# Designing a minibinder for an HMG box protein

The target is an HMG box domain-containing protein from Stentor coeruleus.

Target sequence: MKAPKKPLSAFMIFSIEKRQDVAQEHPEFRANDILKTIALMWKNMSDDEKHVYNQLQKEGRQAYEQEIAVYNQKNMNANIRATNNQRGNDDDSDDYDAC

Starting binder: SKREEKFDKMREQFDEFILEVGAKEFKKALEEIIKEDENPSPANKDLKEAIDYVDDFIKKLEKLKKQ

Here is the predicted structure of the unmutated complex.
């Protein structure tokens, strides 16, 4: 079973949404120009403008935390099954003399 | 689920952006913007997280190249 993927940061989410807008407004920009523009926009944005993307990051982190919890649970269940299958625990003899 | 699918699509879109820029160029561009900012800000932390993602991306590419 594969491990869950890391959550996206707020800036990464913003960059995905803004990439096309910047490209449309500046058809002459190369991809690195688009990246630099987006990064500078992010640094100049107000906290109110960033809030939407911070909320999306929180949602992605919560999804990641749920996925990692399930991943850890499955690892524990696999160990429990292996142990039960290998142990013969049905020996219920009464050993009064086993002191 | 629809949530996992949404975030998976976003990761694919970001990976495509890295490839379009070039992974090492992507990393350098963000590092230069952080370096030019004389005052540390919370935005620099967000850019560093993207750099870490790009570093993991480079490691995956190098691993596939050696196979």
């Amino acid at each position: 079973m594969k491990a869950p993927k890391k959550p996206l940061s707020a800036f990464m989410i913003f960059s995905i949404e803004k990439r096309q807008d910047v490209a449309q407004e500046h058809p002459e920009f190369r991809a690195n120009d688009i990246l630099k523009t987006i990064a500078l926009m992010w640094k100049n944005m107000s906290d109110d403008e960033k809030h939407v993307y911070n909320q999306l990051q929180k949602e992605g982190r919560q999804a990641y935390e749920q996925e990692i919890a399930v991943y850890n649970q499955k690892n524990m269940n696999a160990n429990i099954r292996a142990t039960n299958n290998q142990r013969g625990n049905d020996d219920d003899s009464d050993d009064y003399d086993a002191c | 689920s629809k949530r996992e699918e949404k975030f998976d699509k976003m990761r694919e879109q970001f990976d495509e952006f890295i490839l379009e820029v070039g992974a090492k160029e992507f990393k350098k561009a963000l590092e230069e913007i952080i370096k030019e900012d004389e005052n540390p800000s919370p935005a620099n932390k967000d850019l560093k997280e993207a750099i870490d993602y790009v570093d993991d991306f480079i490691k995956k590419l190098e691993k596939l190249k050696k196979q």

Every structure and outcome below is a model's prediction, untested by experiment.

## Helix 1 and the face around target R19

The first variant combines F17I and F26Y. Binder F17, in helix 1, touches target R19, I34, L35 and I38, while F26, in helix 2, rests against target L35. Predicted binding is about unchanged, so the starting design remains the running best. Y26 keeps its contact, and the smaller I17 reaches only target I16 and R19, suggesting some tolerance at both positions.

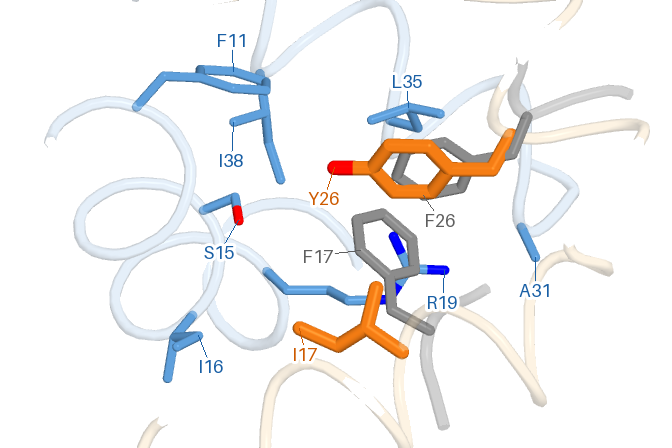
F17I and F26Y near target R19, L35 and I38, with old side chains in gray, new ones in orange and target residues in blue. Throughout, dashed lines are the polar contacts of just the one model drawn; some don't hold up in repeat predictions, and the text doesn't count them.

Next come E4Q, E16K and F17Y, all in helix 1. E4 lies against the like-charged target E67, E16 grazes target R19, and F17 meets the hydrophobic patch around target L35. This variant is expected to bind about as well as the running best and is set aside. Q4 keeps its contact without the charge, K16 has no steady partner, and Y17 touches target S15, R19 and L35. Relieving the repulsion brings no evident net gain.

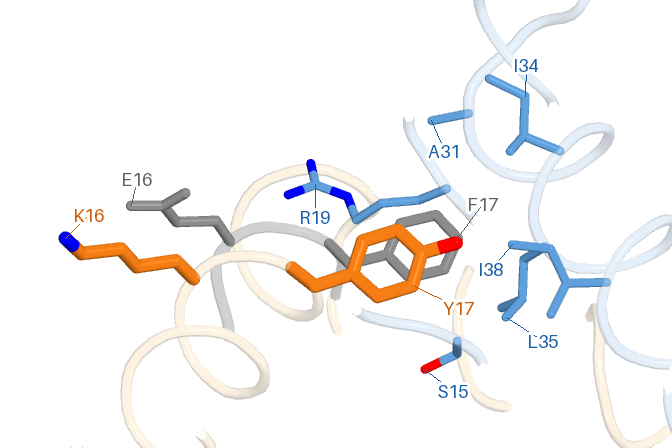
F17Y and E16K beside target S15, R19 and L35.

## Helix 3 and target S9, F11 and W42

Q13R and E20D alter helix 1, while D46A and E49M alter helix 3. Q13 touches target I16, E20 forms a salt bridge with target R19, D46 hydrogen-bonds to target W42, and E49 contacts target S9. The combination is predicted to improve binding and becomes the running best. R13 adds a hydrogen bond to the backbone of target I16, and D20 preserves the salt bridge. A46 stays against target W42 and bonds through its backbone to target S9, which M49 also touches. Removing charges from helix 3 may make it easier to bury, although no mutation is isolated.

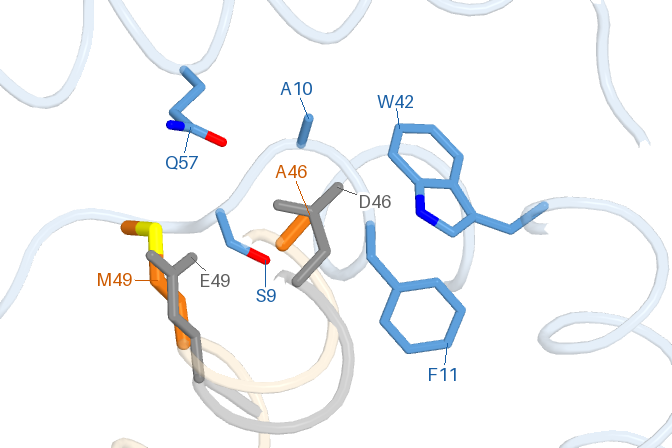
D46A and E49M near target S9, F11 and W42.

The following variant carries D15E, E36A and L47I. D15 has no steady contact, E36 in helix 2 brushes target L40, and L47 in helix 3 sits against target F11, W42 and K43. It is expected to be a stronger binder, and all three mutations are carried forward. I47 keeps the same partners, E15 and A36 have none, and binder D37 regains a contact with target K43. Isoleucine may fit the aromatic surface better, but the contacts do not settle the cause.

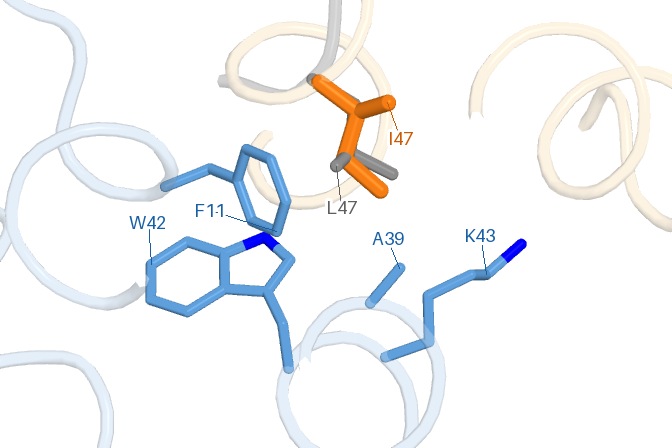
L47I beside target F11, W42 and K43.

## Target M12 and the loop around K5

Now consider R11M, F14Y, F17I and A50L. R11 lies along target K5 and L8 and hydrogen-bonds to the backbone of target K6. F14 covers target M12 and I16, F17 meets target R19, L35 and I38, and A50 faces target F11 and M12. These mutations are predicted to impair binding severely and are dropped. No reliable bound arrangement emerges. Since F17I was tolerated earlier, plausible causes are the loss of arginine's hydrogen bond or crowding around target M12.

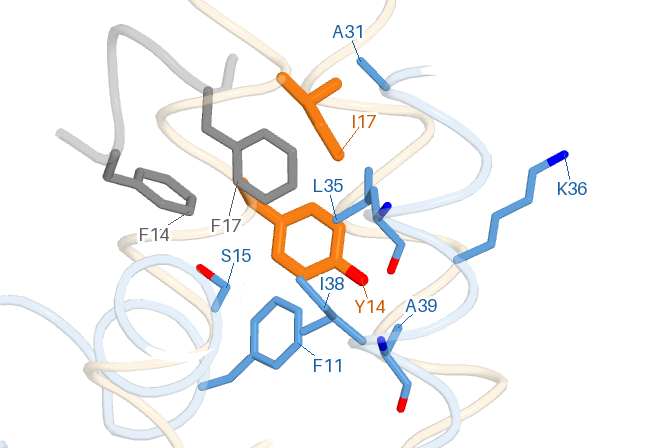
F17I and F14Y overlaid on the earlier design's pose, near target F11, L35 and I38.

E38P, in a loop, and K60E, in helix 3, replace residues without steady target contacts. The pair is predicted to improve binding, giving a new running best. E60 forms a salt bridge with target K5, and binder E15 replaces D8 as another partner of that lysine. Charge complementarity is a likely reason, though P38, which has no steady contact, might help by stiffening its loop.

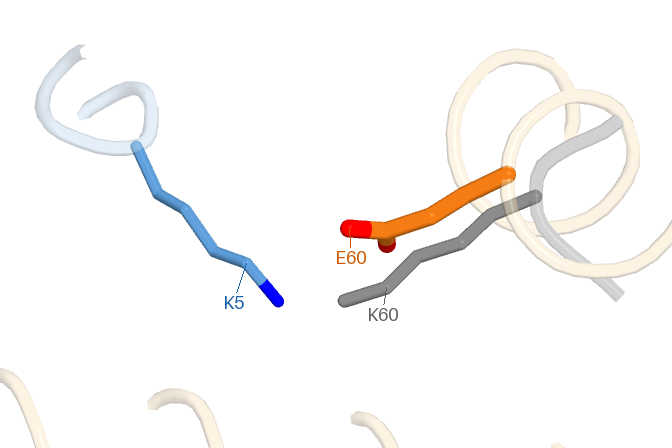
K60E beside target K5.

## The rim at target E67 and K36

R3N, E4M, E16D and D20E all fall in helix 1. R3 hydrogen-bonds to target Q62 and Q66, E4 adjoins target E67, E16 skims target R19, and D20 pairs with that arginine. Expected binding stays about level, and the running best stands. N3 loses the hydrogen bonds, M4 touches target A63 and E67, D16 still skims target R19, and E20 keeps the salt bridge. Either these rim contacts matter little or their changes cancel.

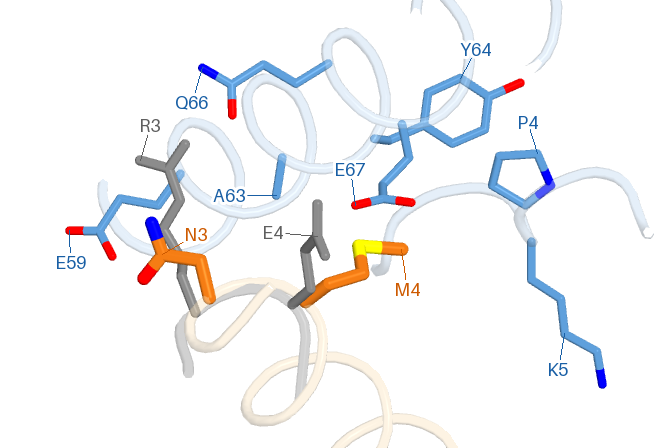
E4M and R3N near target A63, Q66 and E67.

Another variant pairs K9R with A29T. K9, in helix 1, has no steady partner, and A29, in helix 2, touches target K36. Little change in binding is predicted, so neither is kept. R9 remains unengaged, while T29 hydrogen-bonds to target N32 and also reaches target L35. The new bond may merely replace one to water.

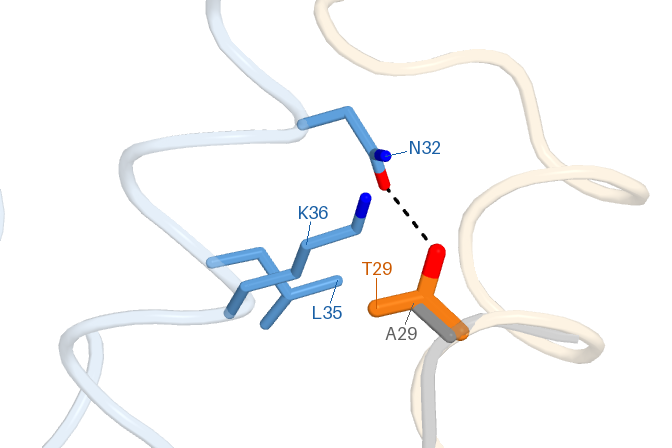
A29T beside target N32, L35 and K36.

E4R, R11W, A29Y and E60F are tried together. E4 and A29 touch target E67 and K36, respectively, R11 follows the target's K5–L8 loop, and E60 pairs with target K5. The result is expected to be a much weaker binder and is discarded. R4 gains a salt bridge to target E67, W11 keeps the backbone bond and adds target M12, and Y29 bonds to target N32. F60, however, loses its salt bridge. That loss or the bulky rings may outweigh the added contacts.

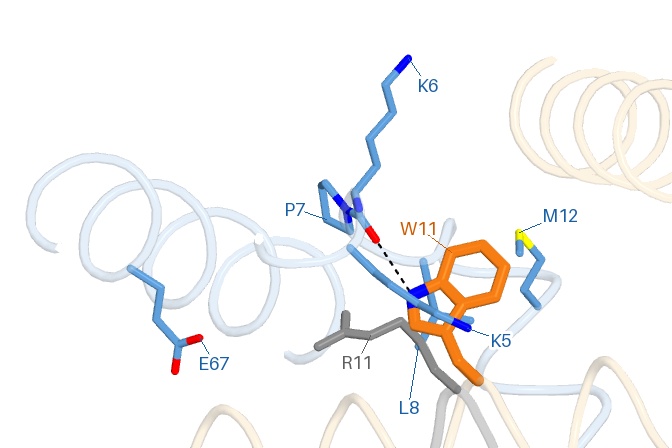
R11W near target K5, K6, L8 and M12.

A29T returns alongside E16D, replacing the alanine against target K36 and the glutamate at the edge of target R19. Predicted binding hardly moves, leaving the running best in place. T29 again bonds to target N32, and D16 only grazes target R19. Threonine thus seems acceptable here without offering an advantage.

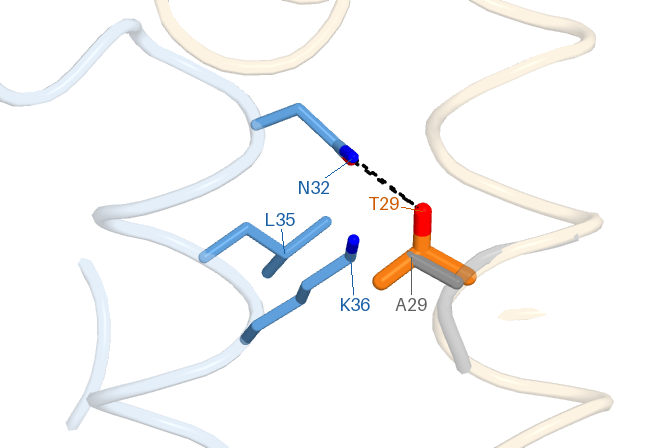
A29T near target N32, L35 and K36.

## The central hydrophobic surface and its borders

The next variant contains R3H, M10F, F26V and A46H. R3 bonds to target Q62 and Q66, M10 spans target L8, I13 and I16, F26 touches target L35, and A46 nestles against target F11 and W42. A large impairment of binding is predicted, and the variant is dropped. H3 loses its hydrogen bonds, F10 retains only target L8, and V26 still meets target L35. H46 gains target A10 and Q57 but leaves F11. Because R3N was tolerated, poorer hydrophobic fit at the other positions is the likelier explanation.

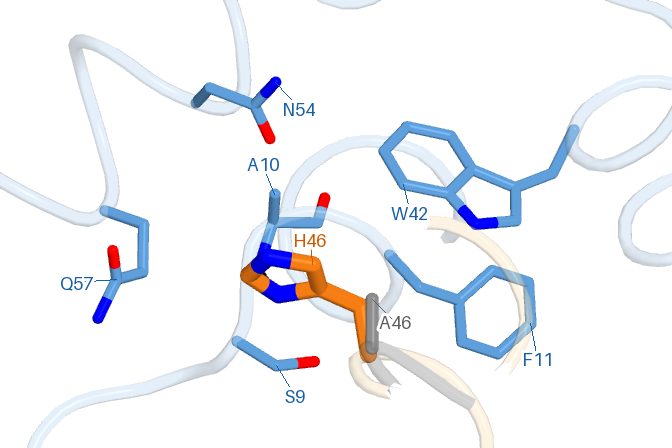
A46H among target S9, A10, F11, W42 and Q57.

E15K and L30I change a salt-bridge partner of target K5 and a helix 2 residue against target F11 and L35. This design is expected to be a weaker binder than the running best and is not retained. I30 keeps both neighbors, whereas K15 loses the salt bridge. Placing a positive charge near target K5 probably contributes, though isoleucine's different shape may also matter.

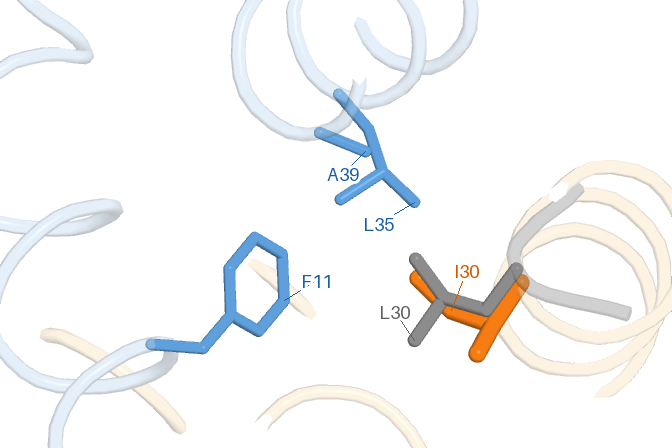
L30I beside target F11 and L35.

R3N and E4M reappear with R13Q and N39R. R3 and E4 meet the target's Q62–E67 stretch, R13 touches target I16, and N39 is an unengaged loop residue. Binding is predicted to remain similar, so the running best is unchanged. N3 and M4 behave as before, Q13 keeps target I16, and R39 finds no steady partner. With the tolerated return of E20, this suggests that the earlier gain involving Q13R and E20D owed more to D46A or E49M.

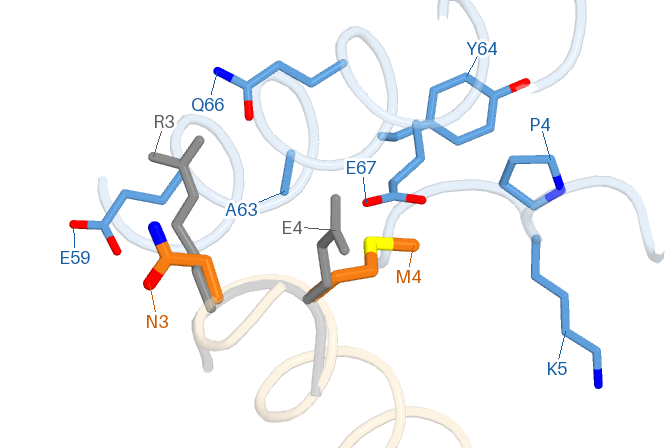
E4M and R3N beside target A63, Q66 and E67.

## The contacts along helix 1

In F7S, R11V and D37R, the original F7 lies on target E59 and G60, R11 bonds to the backbone of target K6, and loop residue D37 forms a salt bridge with target K43. The variant is expected to be a far weaker binder and is set aside. The model cannot place it reliably. Shortening the helix 1 side chains probably removes packing, while R37 could repel target K43.

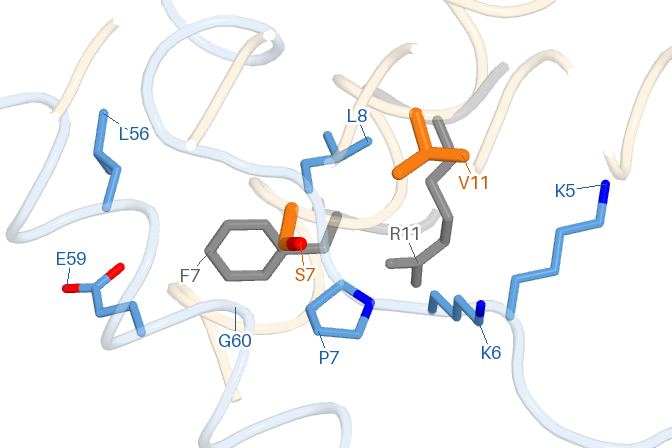
R11V and F7S overlaid on the earlier design's pose, near target K6, L8, E59 and G60.

R11M, F14G and F17V replace successive helix 1 contacts with the target's K5–L8 loop, its M12 and I16, and its R19, L35 and I38. Together they are predicted to impair binding greatly and are dropped. M11 keeps only target L8, G14 scarcely reaches its partners, and V17 keeps only target R19. Much hydrophobic cover disappears, and glycine may also destabilize the helix.

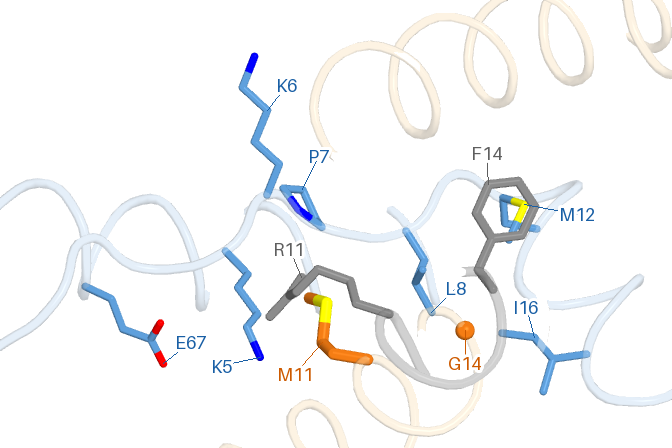
R11M and F14G near target K6, L8, M12 and I16.

## Around target K43, G60 and L35

Consider next E15Y, I33M and A43R. E15 pairs with target K5, I33 in helix 2 touches target A39, L40 and K43, and A43 in helix 3 sits against target W42. A much weaker binder is expected, so the running best stays. Y15 loses the salt bridge, and M33 keeps only target A39. R43 bonds to the backbone of target K43 but approaches the like-charged target K50. Lost packing and poorer charge matching could both contribute.

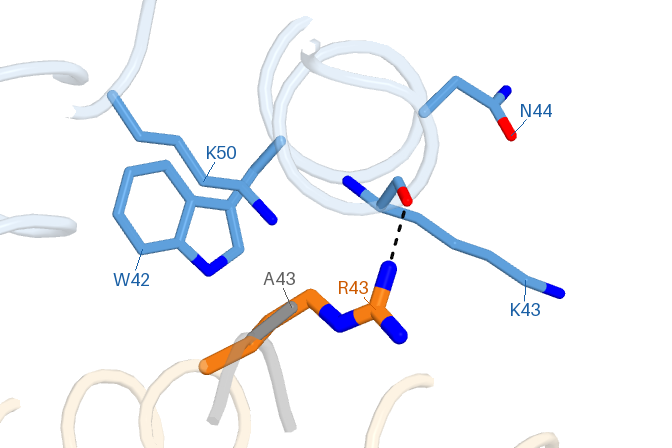
A43R near target W42, K43 and K50.

R3K, F7M and A50D replace the hydrogen-bond partner of target Q62 and Q66, the ring over target E59 and G60, and the methyl group against target F11 and M12. They are predicted to impair binding sharply and are not kept. K3 disengages, M7 touches target L8 and G60, and D50 bonds to target S9 and the backbone of target M12. Those bonds may not repay the cost of burying a charge, and losing the ring could add to the penalty.

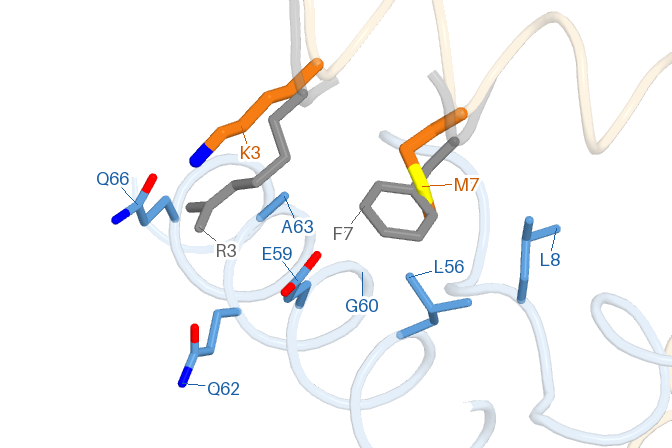
F7M and R3K near target L8, G60, Q62 and Q66.

E4R, V21H and F26Y alter the glutamate beside target E67, the helix 1 valine against target A31, N32 and L35, and the phenylalanine on target L35. This variant is expected to be a much weaker binder and is discarded. R4 pairs with target E67 and Y26 keeps its contact, but H21 retains only target A31. F26Y was tolerated before, so histidine's bulk and polarity are suspect. E4R cannot be cleared, since both variants containing it fare poorly.

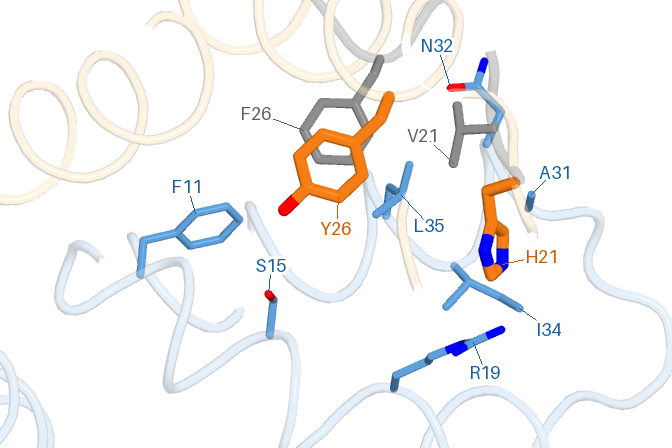
V21H and F26Y near target A31, N32 and L35.

## What this target wants from a binder

The best design overall carries Q13R, D15E, E20D, E36A, E38P, D46A, L47I, E49M and K60E. It has a confidently modelled interface and is expected to be a much stronger binder than the start.

Final binder: SKREEKFDKMRERFEEFILDVGAKEFKKALEEIIKADPNPSPANKAIKMAIDYVDDFIKELEKLKKQ

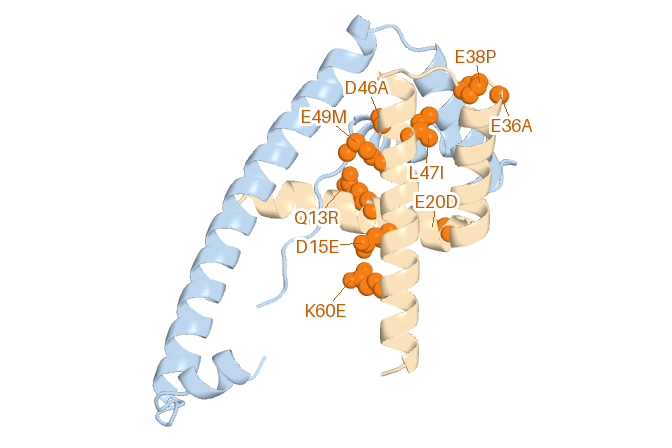
The final complex, with the target in pale blue, the binder in pale orange and side chains that differ from the start as orange spheres.

The predictions favor a broad hydrophobic face, though mutations were always combined and individual roles remain inferred. Binder F7 covers target G60, M10 and F14 cover target L8, M12 and I16, and F17, V21, F26 and L30 surround target L35. I33 and I47 extend this face toward target K43, with small alanines at binder positions 43, 46 and 50 close against target W42, F11 and M12.

Around that face, the predictions favor R11 along the target's K5–L8 loop and acidic side chains opposite basic ones: binder E15 and E60 for target K5, D20 or E20 for target R19, and D37 for target K43. Binder positions 3, 13 and 16 are more permissive, and positions 17 and 26 tolerate tyrosine.

The predictions argue against stripping large side chains from helix 1 together, putting bulk or charge at the small alanine sites, and placing positive charges beside target lysines. An extra hydrogen bond or salt bridge is no guarantee of better predicted binding.